# Fitting a minibinder to a glycine cleavage H protein

Let's begin with a phenylalanine. It sits on a strand of our target, the probable glycine cleavage system H protein, and offers its aromatic ring amid valines and acidic side chains. Facing it is a helical minibinder of 64 residues.

Here is the target: MADNSEVRDDLRYTVNDEWAKAEGGNVRVGITDHAQEQLTDIVFVELPKAGTKVRQGEVIGQVESVKTVAAINAPVSGEIVQVNEELEDAPQKFNESPYGEGWLAVIKMDDPSEYDGLLDADGYRKKLSE

And here is the starting binder: SRARIKREIKRRFRALLRLLRAGDPALVEEMKRMIYEIMDAIRRSGLDMDNYMEVLEKMLADLQ

Co-folded model of the target and the binder:
């Protein structure tokens, strides 16, 4: 495995290459460094709308790169309370800063136990090596 | 308006991406033409769309 993508220790992860960061009762969501590397240049995004209720695993957004179109899934159930509108005109932020400026949405959690069930960094690194 | 022009450029770009991903070699010259037209539209607009210009330049090089 020659995957040199960054995995941050303070985040949780899904098997679909989303990252999640708990911020009080909220979760910030984006795509991982691995995901943006596999997608290559991201040029379009379909953003969720604030106020939308979502379930864990539900498609909440979409990215379109030169190579493909990929769904972004909710890591936890809840209500989308914030959306990164800057991605509409600057989707390359997914590529340049996946863990920083490239965040997609913030979800107010319905059930914090869903966050605790996500992969930690070691679990995600193991997933990437398989 | 600038918003309408940007939206039209993005629409053209998205259409180009669909053709590129379809991979039909008979359409290569049409895709090159579309790339040049989109690049020209961006330049004429004065909009800051440097990220899209960079991607278009890579696509053009790959089609050569």
């Amino acid at each position: 495995m020659a995957d040199n993508s960054e995995v941050r220790d303070d985040l949780r992860y899904t098997v679909n290459d989303e990252w999640a960061k708990a911020e009080g009762g909220n979760v910030r969501v984006g795509i991982t460094d691995h995901a943006q590397e596999q997608l290559t240049d991201i040029v379009f995004v379909e953003l969720p709308k604030a106020g939308t209720k979502v379930r864990q695993g539900e498609v909440i957004g979409q990215v379109e790169s030169v190579k493909t179109v990929a769904a972004i899934n909710a890591p936890v159930s809840g209500e989308i309370v914030q959306v990164n509108e800057e991605l509409e005109d600057a989707p390359q932020k997914f590529n340049e800063s996946p863990y920083g400026e490239g965040w997609l949405a913030v979800i107010k959690m319905d059930d914090p136990s869903e966050y605790d069930g996500l992969l930690d960094a070691d679990g995600y690194r193991k997933k990437l090596s398989e | 308006s600038r918003a309408r022009i940007k939206r039209e450029i993005k629409r053209r770009f998205r259409a180009l991406l669909r053709l590129l991903r379809a991979g039909d070699p008979a359409l290569v010259e049409e895709m090159k033409r579309m790339i040049y037209e989109i690049m020209d539209a961006i330049r004429r607009s004065g909009l800051d769309m440097d990220n899209y210009m960079e991607v278009l330049e890579k696509m053009l090089a790959d089609l050569q």

That phenylalanine is the target's Phe44. The binder's first helix lies across it, while the third helix reaches the target's Asp41, Val43 and Gln92. Each candidate makes a replacement in the incumbent, our best design so far. Nothing here is measured: the structures are predicted, and every effect on binding is a computer's judgment of the modelled interface.

## 1. Ile5→Val

We start in the binder's first helix, where Ile5 has no steady contact with the target. What Ile5→Val does, basically, is leave predicted binding about where it was. Valine makes no steady contact either, which probably explains why. We keep the starting design.

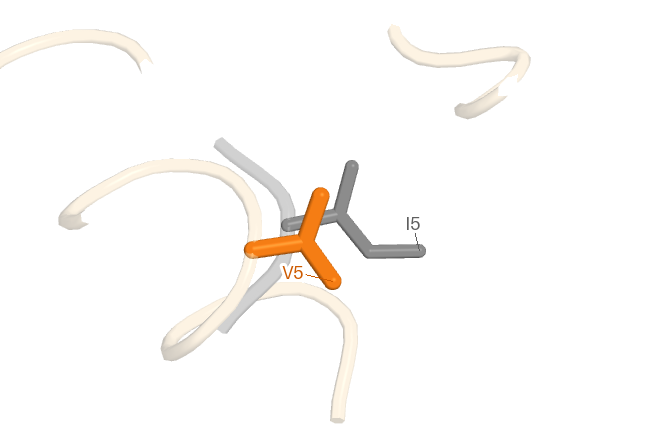
Ile5→Val is shown with the old side chain gray and the new one orange; target residues, blue in close-ups, are too distant to appear here. Each close-up shows one of several predicted models, with close polar atoms joined by dashes; only those that persist from model to model count as bonds in the text.

## 2. Arg21→Glu

The binder's Arg21, further along that helix, forms a salt bridge with the target's Glu64, hydrogen-bonds to the Ser65 backbone and leans on Lys67 and Thr68. The predicted effect of Arg21→Glu, judged against the incumbent, is a reduction in binding. Glutamate puts a negative charge beside Glu64, and that repulsion plausibly outweighs a new hydrogen bond from binder Tyr52 to the target's Val43 backbone.

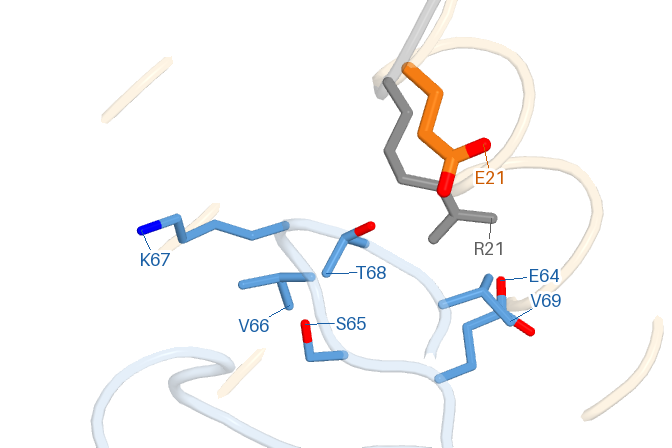
Arg21→Glu is shown beside target residues Glu64 through Val69.

## 3. Lys10→Val

Lys10, also in the binder's first helix, lies against the target's Phe44, hydrogen-bonds to the Glu88 backbone and pairs with Asp89. According to the structural model, Lys10→Val decreases binding. Valine only grazes Phe44, and the binder's Phe13 and Leu17 lose their contact with that ring. Lysine seems useful for both its long hydrocarbon stem and its charged tip.

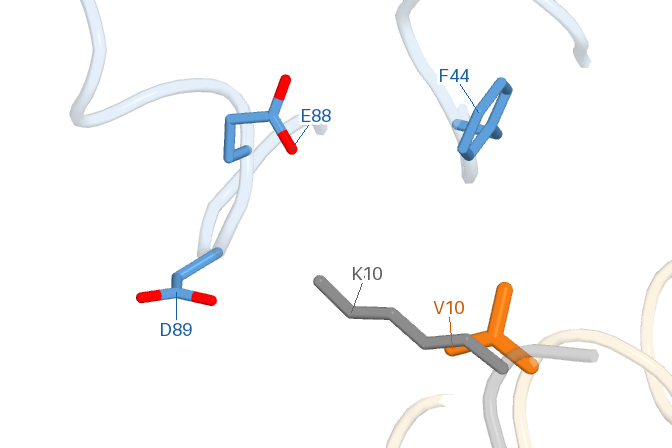
Lys10→Val is shown with target Phe44, Glu88 and Asp89.

## 4. Tyr52→Leu

Over on the third helix, binder Tyr52 just brushes the target's Val43, Glu88, Asp89 and Pro91. What Tyr52→Leu does in the prediction is reduce binding. Leucine settles against Val43 but gives up the other light contacts, so perhaps tyrosine's broad reach is what counts.

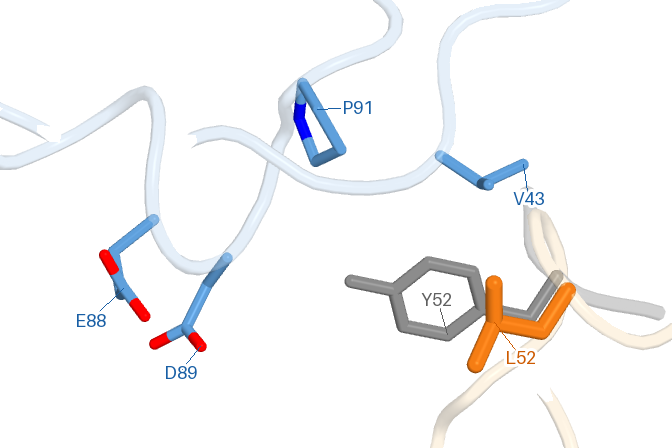
Tyr52→Leu is shown with target Val43, Glu88, Asp89 and Pro91.

## 5. Leu20→Tyr

Back on the first helix, binder Leu20 makes glancing contact with Val66, in a target loop. The computed effect of Leu20→Tyr on binding, against the incumbent, is an improvement. Tyrosine touches Val66 just as lightly, so the contacts don't explain the gain. We carry Tyr20 forward in the new incumbent.

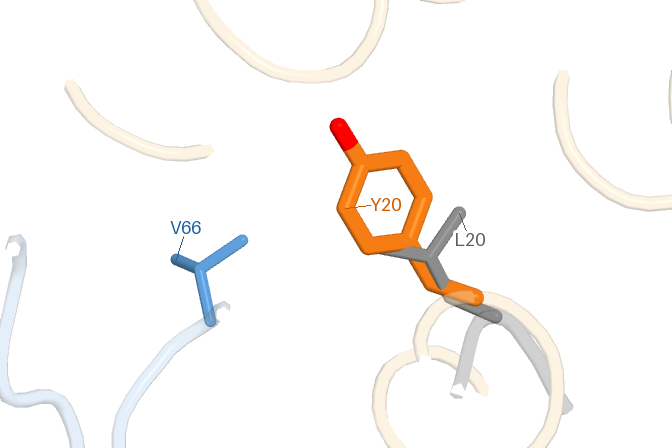
Leu20→Tyr is shown beside target Val66.

## 6. Tyr52→Met

In this incumbent, binder Tyr52 rests on the target's Val43. According to the model, Tyr52→Met weakens binding. Methionine finds no steady contact, and the neighboring binder residue, Asn51, loses its hydrogen bond to target Gln92. A rigid ring may seat this stretch of helix better than a flexible chain.

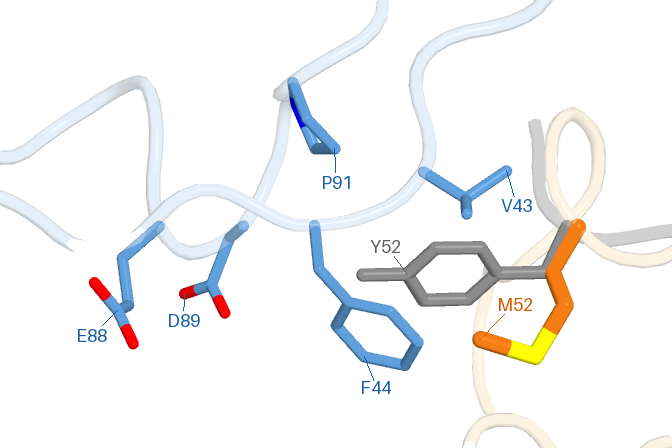
Tyr52→Met is shown with target Val43, Phe44, Glu88, Asp89 and Pro91.

## 7. Leu17→Phe

Now to the middle of the site, where Leu17 of the binder's first helix nestles among the target's Val43, Phe44, Glu64 and Val66. What Leu17→Phe does is cut predicted binding sharply. The ring keeps the hydrophobic partners but loses Glu64. Binder Phe13 comes off Val43, and binder Arg21 trades its packing against Val66 for a backbone hydrogen bond. The likely trouble is bulk that disturbs the neighbors.

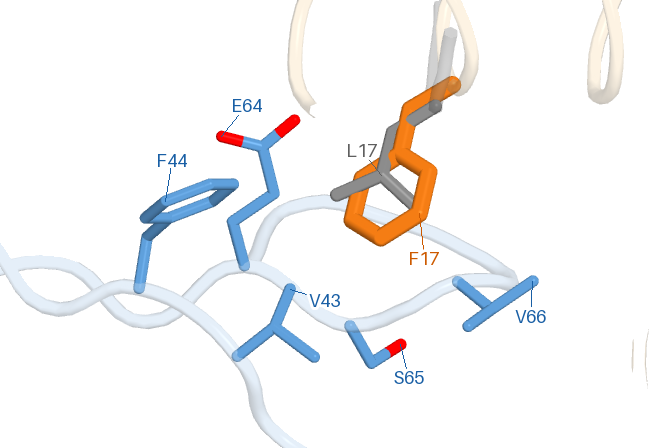
Leu17→Phe is shown among target Val43, Phe44, Glu64, Ser65 and Val66.

## 8. Lys58→Gly

Lys58, on the binder's third helix, forms a salt bridge with Asp41 in a target loop. Judged against the incumbent, the expected effect of Lys58→Gly is a reduction in binding. The bridge disappears, and a new one between binder Arg14 and target Glu46 apparently cannot compensate. Glycine may also loosen the helix.

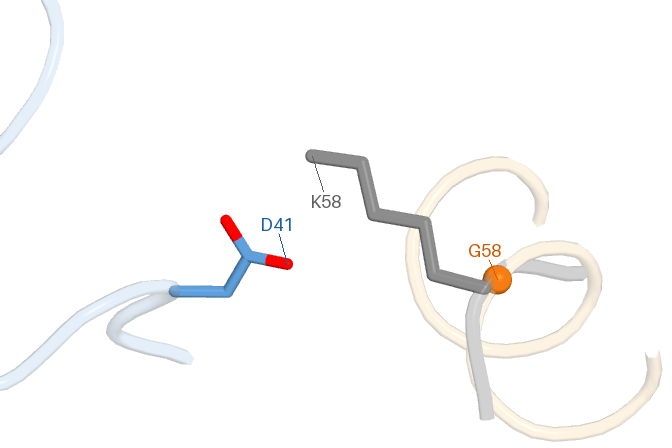
Lys58→Gly is shown opposite target Asp41.

## 9. Leu17→Lys

We return to binder Leu17, surrounded by the target's Val43, Phe44, Glu64 and Val66. According to the structural model, Leu17→Lys greatly decreases binding. Lysine keeps the hydrophobic contacts and even forms a salt bridge with Glu64. But notice that binder Arg21 loses its hold on both Glu64 and Ser65. Lysine seems to take a neighbor's partner, while bringing a charge into a greasy spot where shedding water is costly.

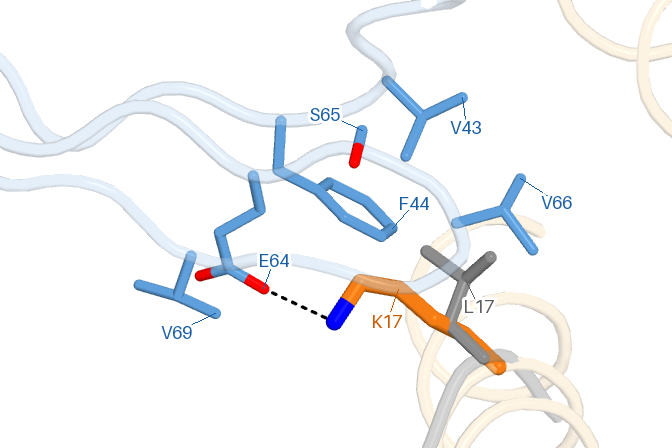
Leu17→Lys is shown with target Val43, Phe44, Glu64, Ser65, Val66 and Val69.

## 10. Val55→Leu

The binder's Val55 sits on the third helix, against the target's Asp41 and Val43. What Val55→Leu does, basically, is lower modelled binding by a wide margin. Leucine touches the same residues, so the contacts offer no explanation. Possibly the space suits only a compact side chain.

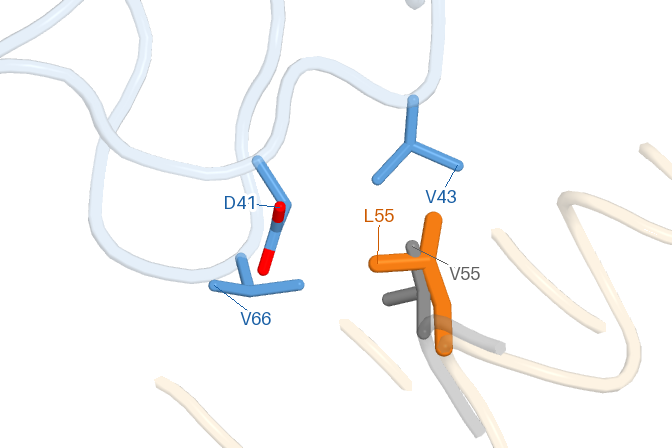
Val55→Leu is shown with target Asp41, Val43 and Val66.

## 11. Arg21→Ile

Binder Arg21 currently lies along the target's Glu64, Val66, Lys67 and Thr68, with its salt bridge to Glu64 and hydrogen bond to Ser65. The predicted effect of Arg21→Ile, relative to the incumbent, is an improvement in binding.

Isoleucine keeps only the packing against Lys67 and Thr68, but look at the rest of the helix. Binder Arg18 now pairs with target Glu64, binder Arg14 pairs with target Glu46, and binder Leu17 reaches target Ser65. A smaller residue may let the helix settle while other arginines serve the acids. Ile21 joins Tyr20 in the incumbent.

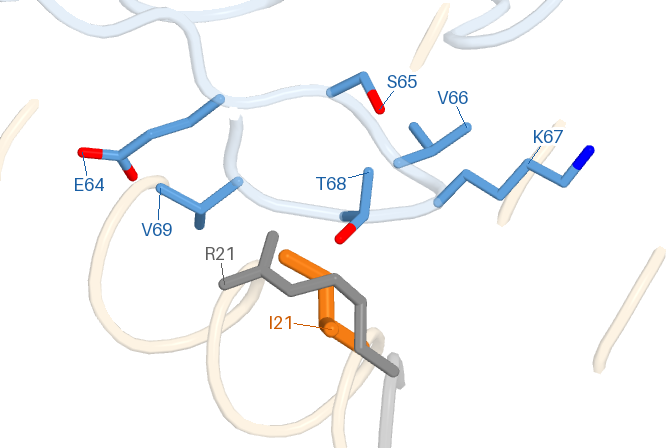
Arg21→Ile is shown beside target residues Glu64 through Val69.

## 12. Lys6→His

Near the start of the first helix, binder Lys6 forms a salt bridge with the target's Asp89. According to the model, Lys6→His weakens binding considerably. Histidine hardly reaches Asp89, and binder Leu17 slips off target Val43. Being shorter and mostly uncharged at neutral pH, histidine is probably a poor partner for that acid.

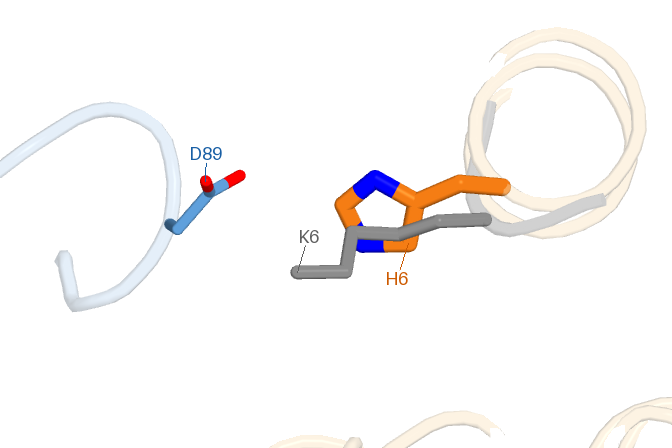
Lys6→His is shown opposite target Asp89.

## 13. Lys10→Glu

One turn along, binder Lys10 still engages the target's Phe44, Glu88 backbone and Asp89. What Lys10→Glu does is reduce computed binding steeply. Glutamate stays against Phe44 but loses the polar links. Elsewhere, binder Arg14, Asn51 and Tyr52 lose contacts with target Glu46, Asp89 and Val43, respectively. Together with the valine result, this suggests that the position needs its positive charge.

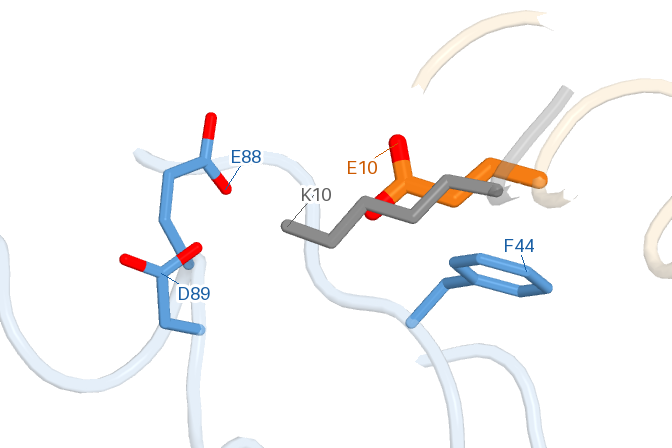
Lys10→Glu is shown with target Phe44, Glu88 and Asp89.

## 14. Tyr52→Met

This replacement comes up again, now with Ile21 in the binder and Tyr52 still resting on the target's Val43. Against this incumbent, the predicted effect of Tyr52→Met is a large reduction in binding. Methionine again has no steady partner. Binder Arg14 and Leu17 stop packing against target Glu64, and binder Asn51 loses its hydrogen bond to the target's Asp89 backbone. Tyrosine may help position both helices.

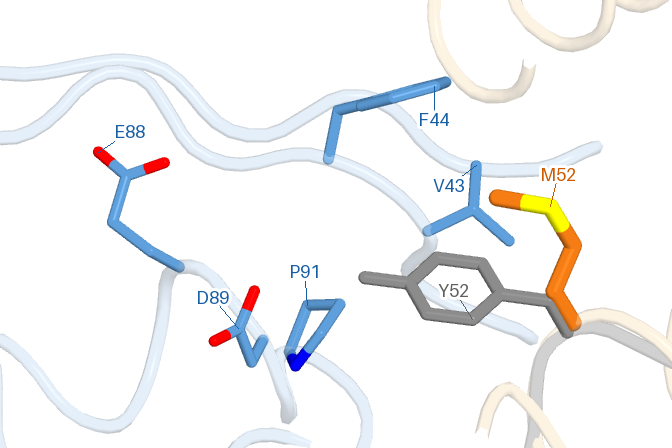
Tyr52→Met is shown near target Val43, Phe44, Glu88, Asp89 and Pro91.

## 15. Val55→Ser

Binder Val55, you'll recall, presses on the target's Asp41 and Val43. According to the structural model, Val55→Ser decreases binding substantially. Serine only skims those residues and Val66. Binder Tyr52 swaps its packing on Val43 for a backbone hydrogen bond, while binder Leu17 and Asn51 lose contacts with target Glu64 and Asp89. With leucine also disfavored, both size and hydrophobicity seem to matter here.

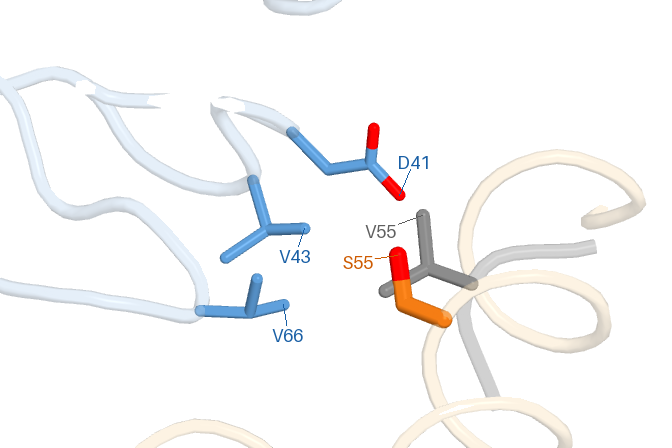
Val55→Ser is shown with target Asp41, Val43 and Val66.

## 16. Ile21→Tyr

Binder Ile21 rests against the target's Lys67 and Thr68. What Ile21→Tyr does in the prediction is reduce binding markedly. Tyrosine keeps those partners, reaches target Val69 and hydrogen-bonds to the Ser65 backbone. Yet binder Leu17 loses target Glu64 and Ser65, and binder Asn51 loses its bond to target Asp89. The large ring may win its local contacts at the expense of the wider fit.

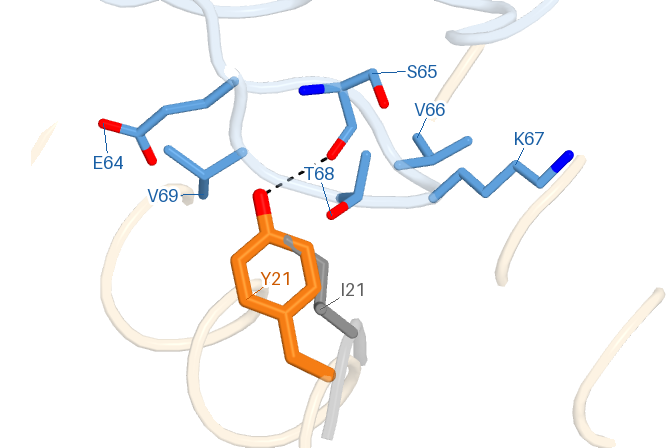
Ile21→Tyr is shown beside target residues Glu64 through Val69.

## 17. Phe13→Met

Phe13, in the binder's first helix, covers the target's Val43 and Phe44. The modelled effect of Phe13→Met, judged against the incumbent, is a reduction in binding. Methionine touches the same residues, but binder Asn51 loses its bond to target Asp89, and binder Met59 leaves target Val66. Perhaps the flat ring gives firmer support to the surrounding interface.

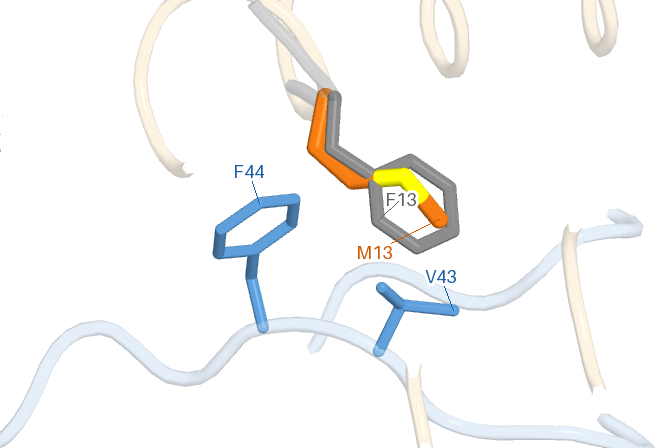
Phe13→Met is shown with target Val43 and Phe44.

## What this target wants

The best design overall carries Leu20→Tyr + Arg21→Ile. It is predicted to bind far better than the starting design, and its interface is modelled with confidence.

Here is its sequence: SRARIKREIKRRFRALLRLYIAGDPALVEEMKRMIYEIMDAIRRSGLDMDNYMEVLEKMLADLQ

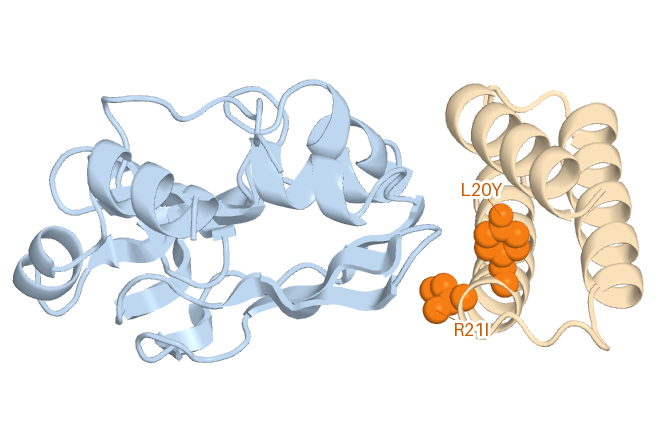
The whole final complex is shown with the target pale blue, the binder pale orange, and binder Tyr20 and Ile21 as orange spheres.

So what do the predictions favor? At the center, they favor closely fitted hydrophobic side chains over the target's Val43, Phe44 and Val66: aromatic rings at binder positions 13 and 52, leucine at 17 and valine at 55. Beside that core, they prefer isoleucine at 21 and tyrosine at 20, which rests against Val66 in the final model.

Around the rim, they favor long, positive side chains. Binder Lys6 and Lys10 meet target Asp89, and binder Lys58 meets target Asp41. Binder Arg14 and Arg18 serve the target's Glu46 and Glu64, and binder Asn51 bonds to target Asp89 and Gln92, although no candidate tests those positions directly.

And the predictions tell us what to avoid in the binder: removing those lysines, putting an acid at 10 or 21, bringing charge or polarity to 17 or 55, and adding bulk at 17, 21 or 55, even when the larger side chain makes new contacts of its own.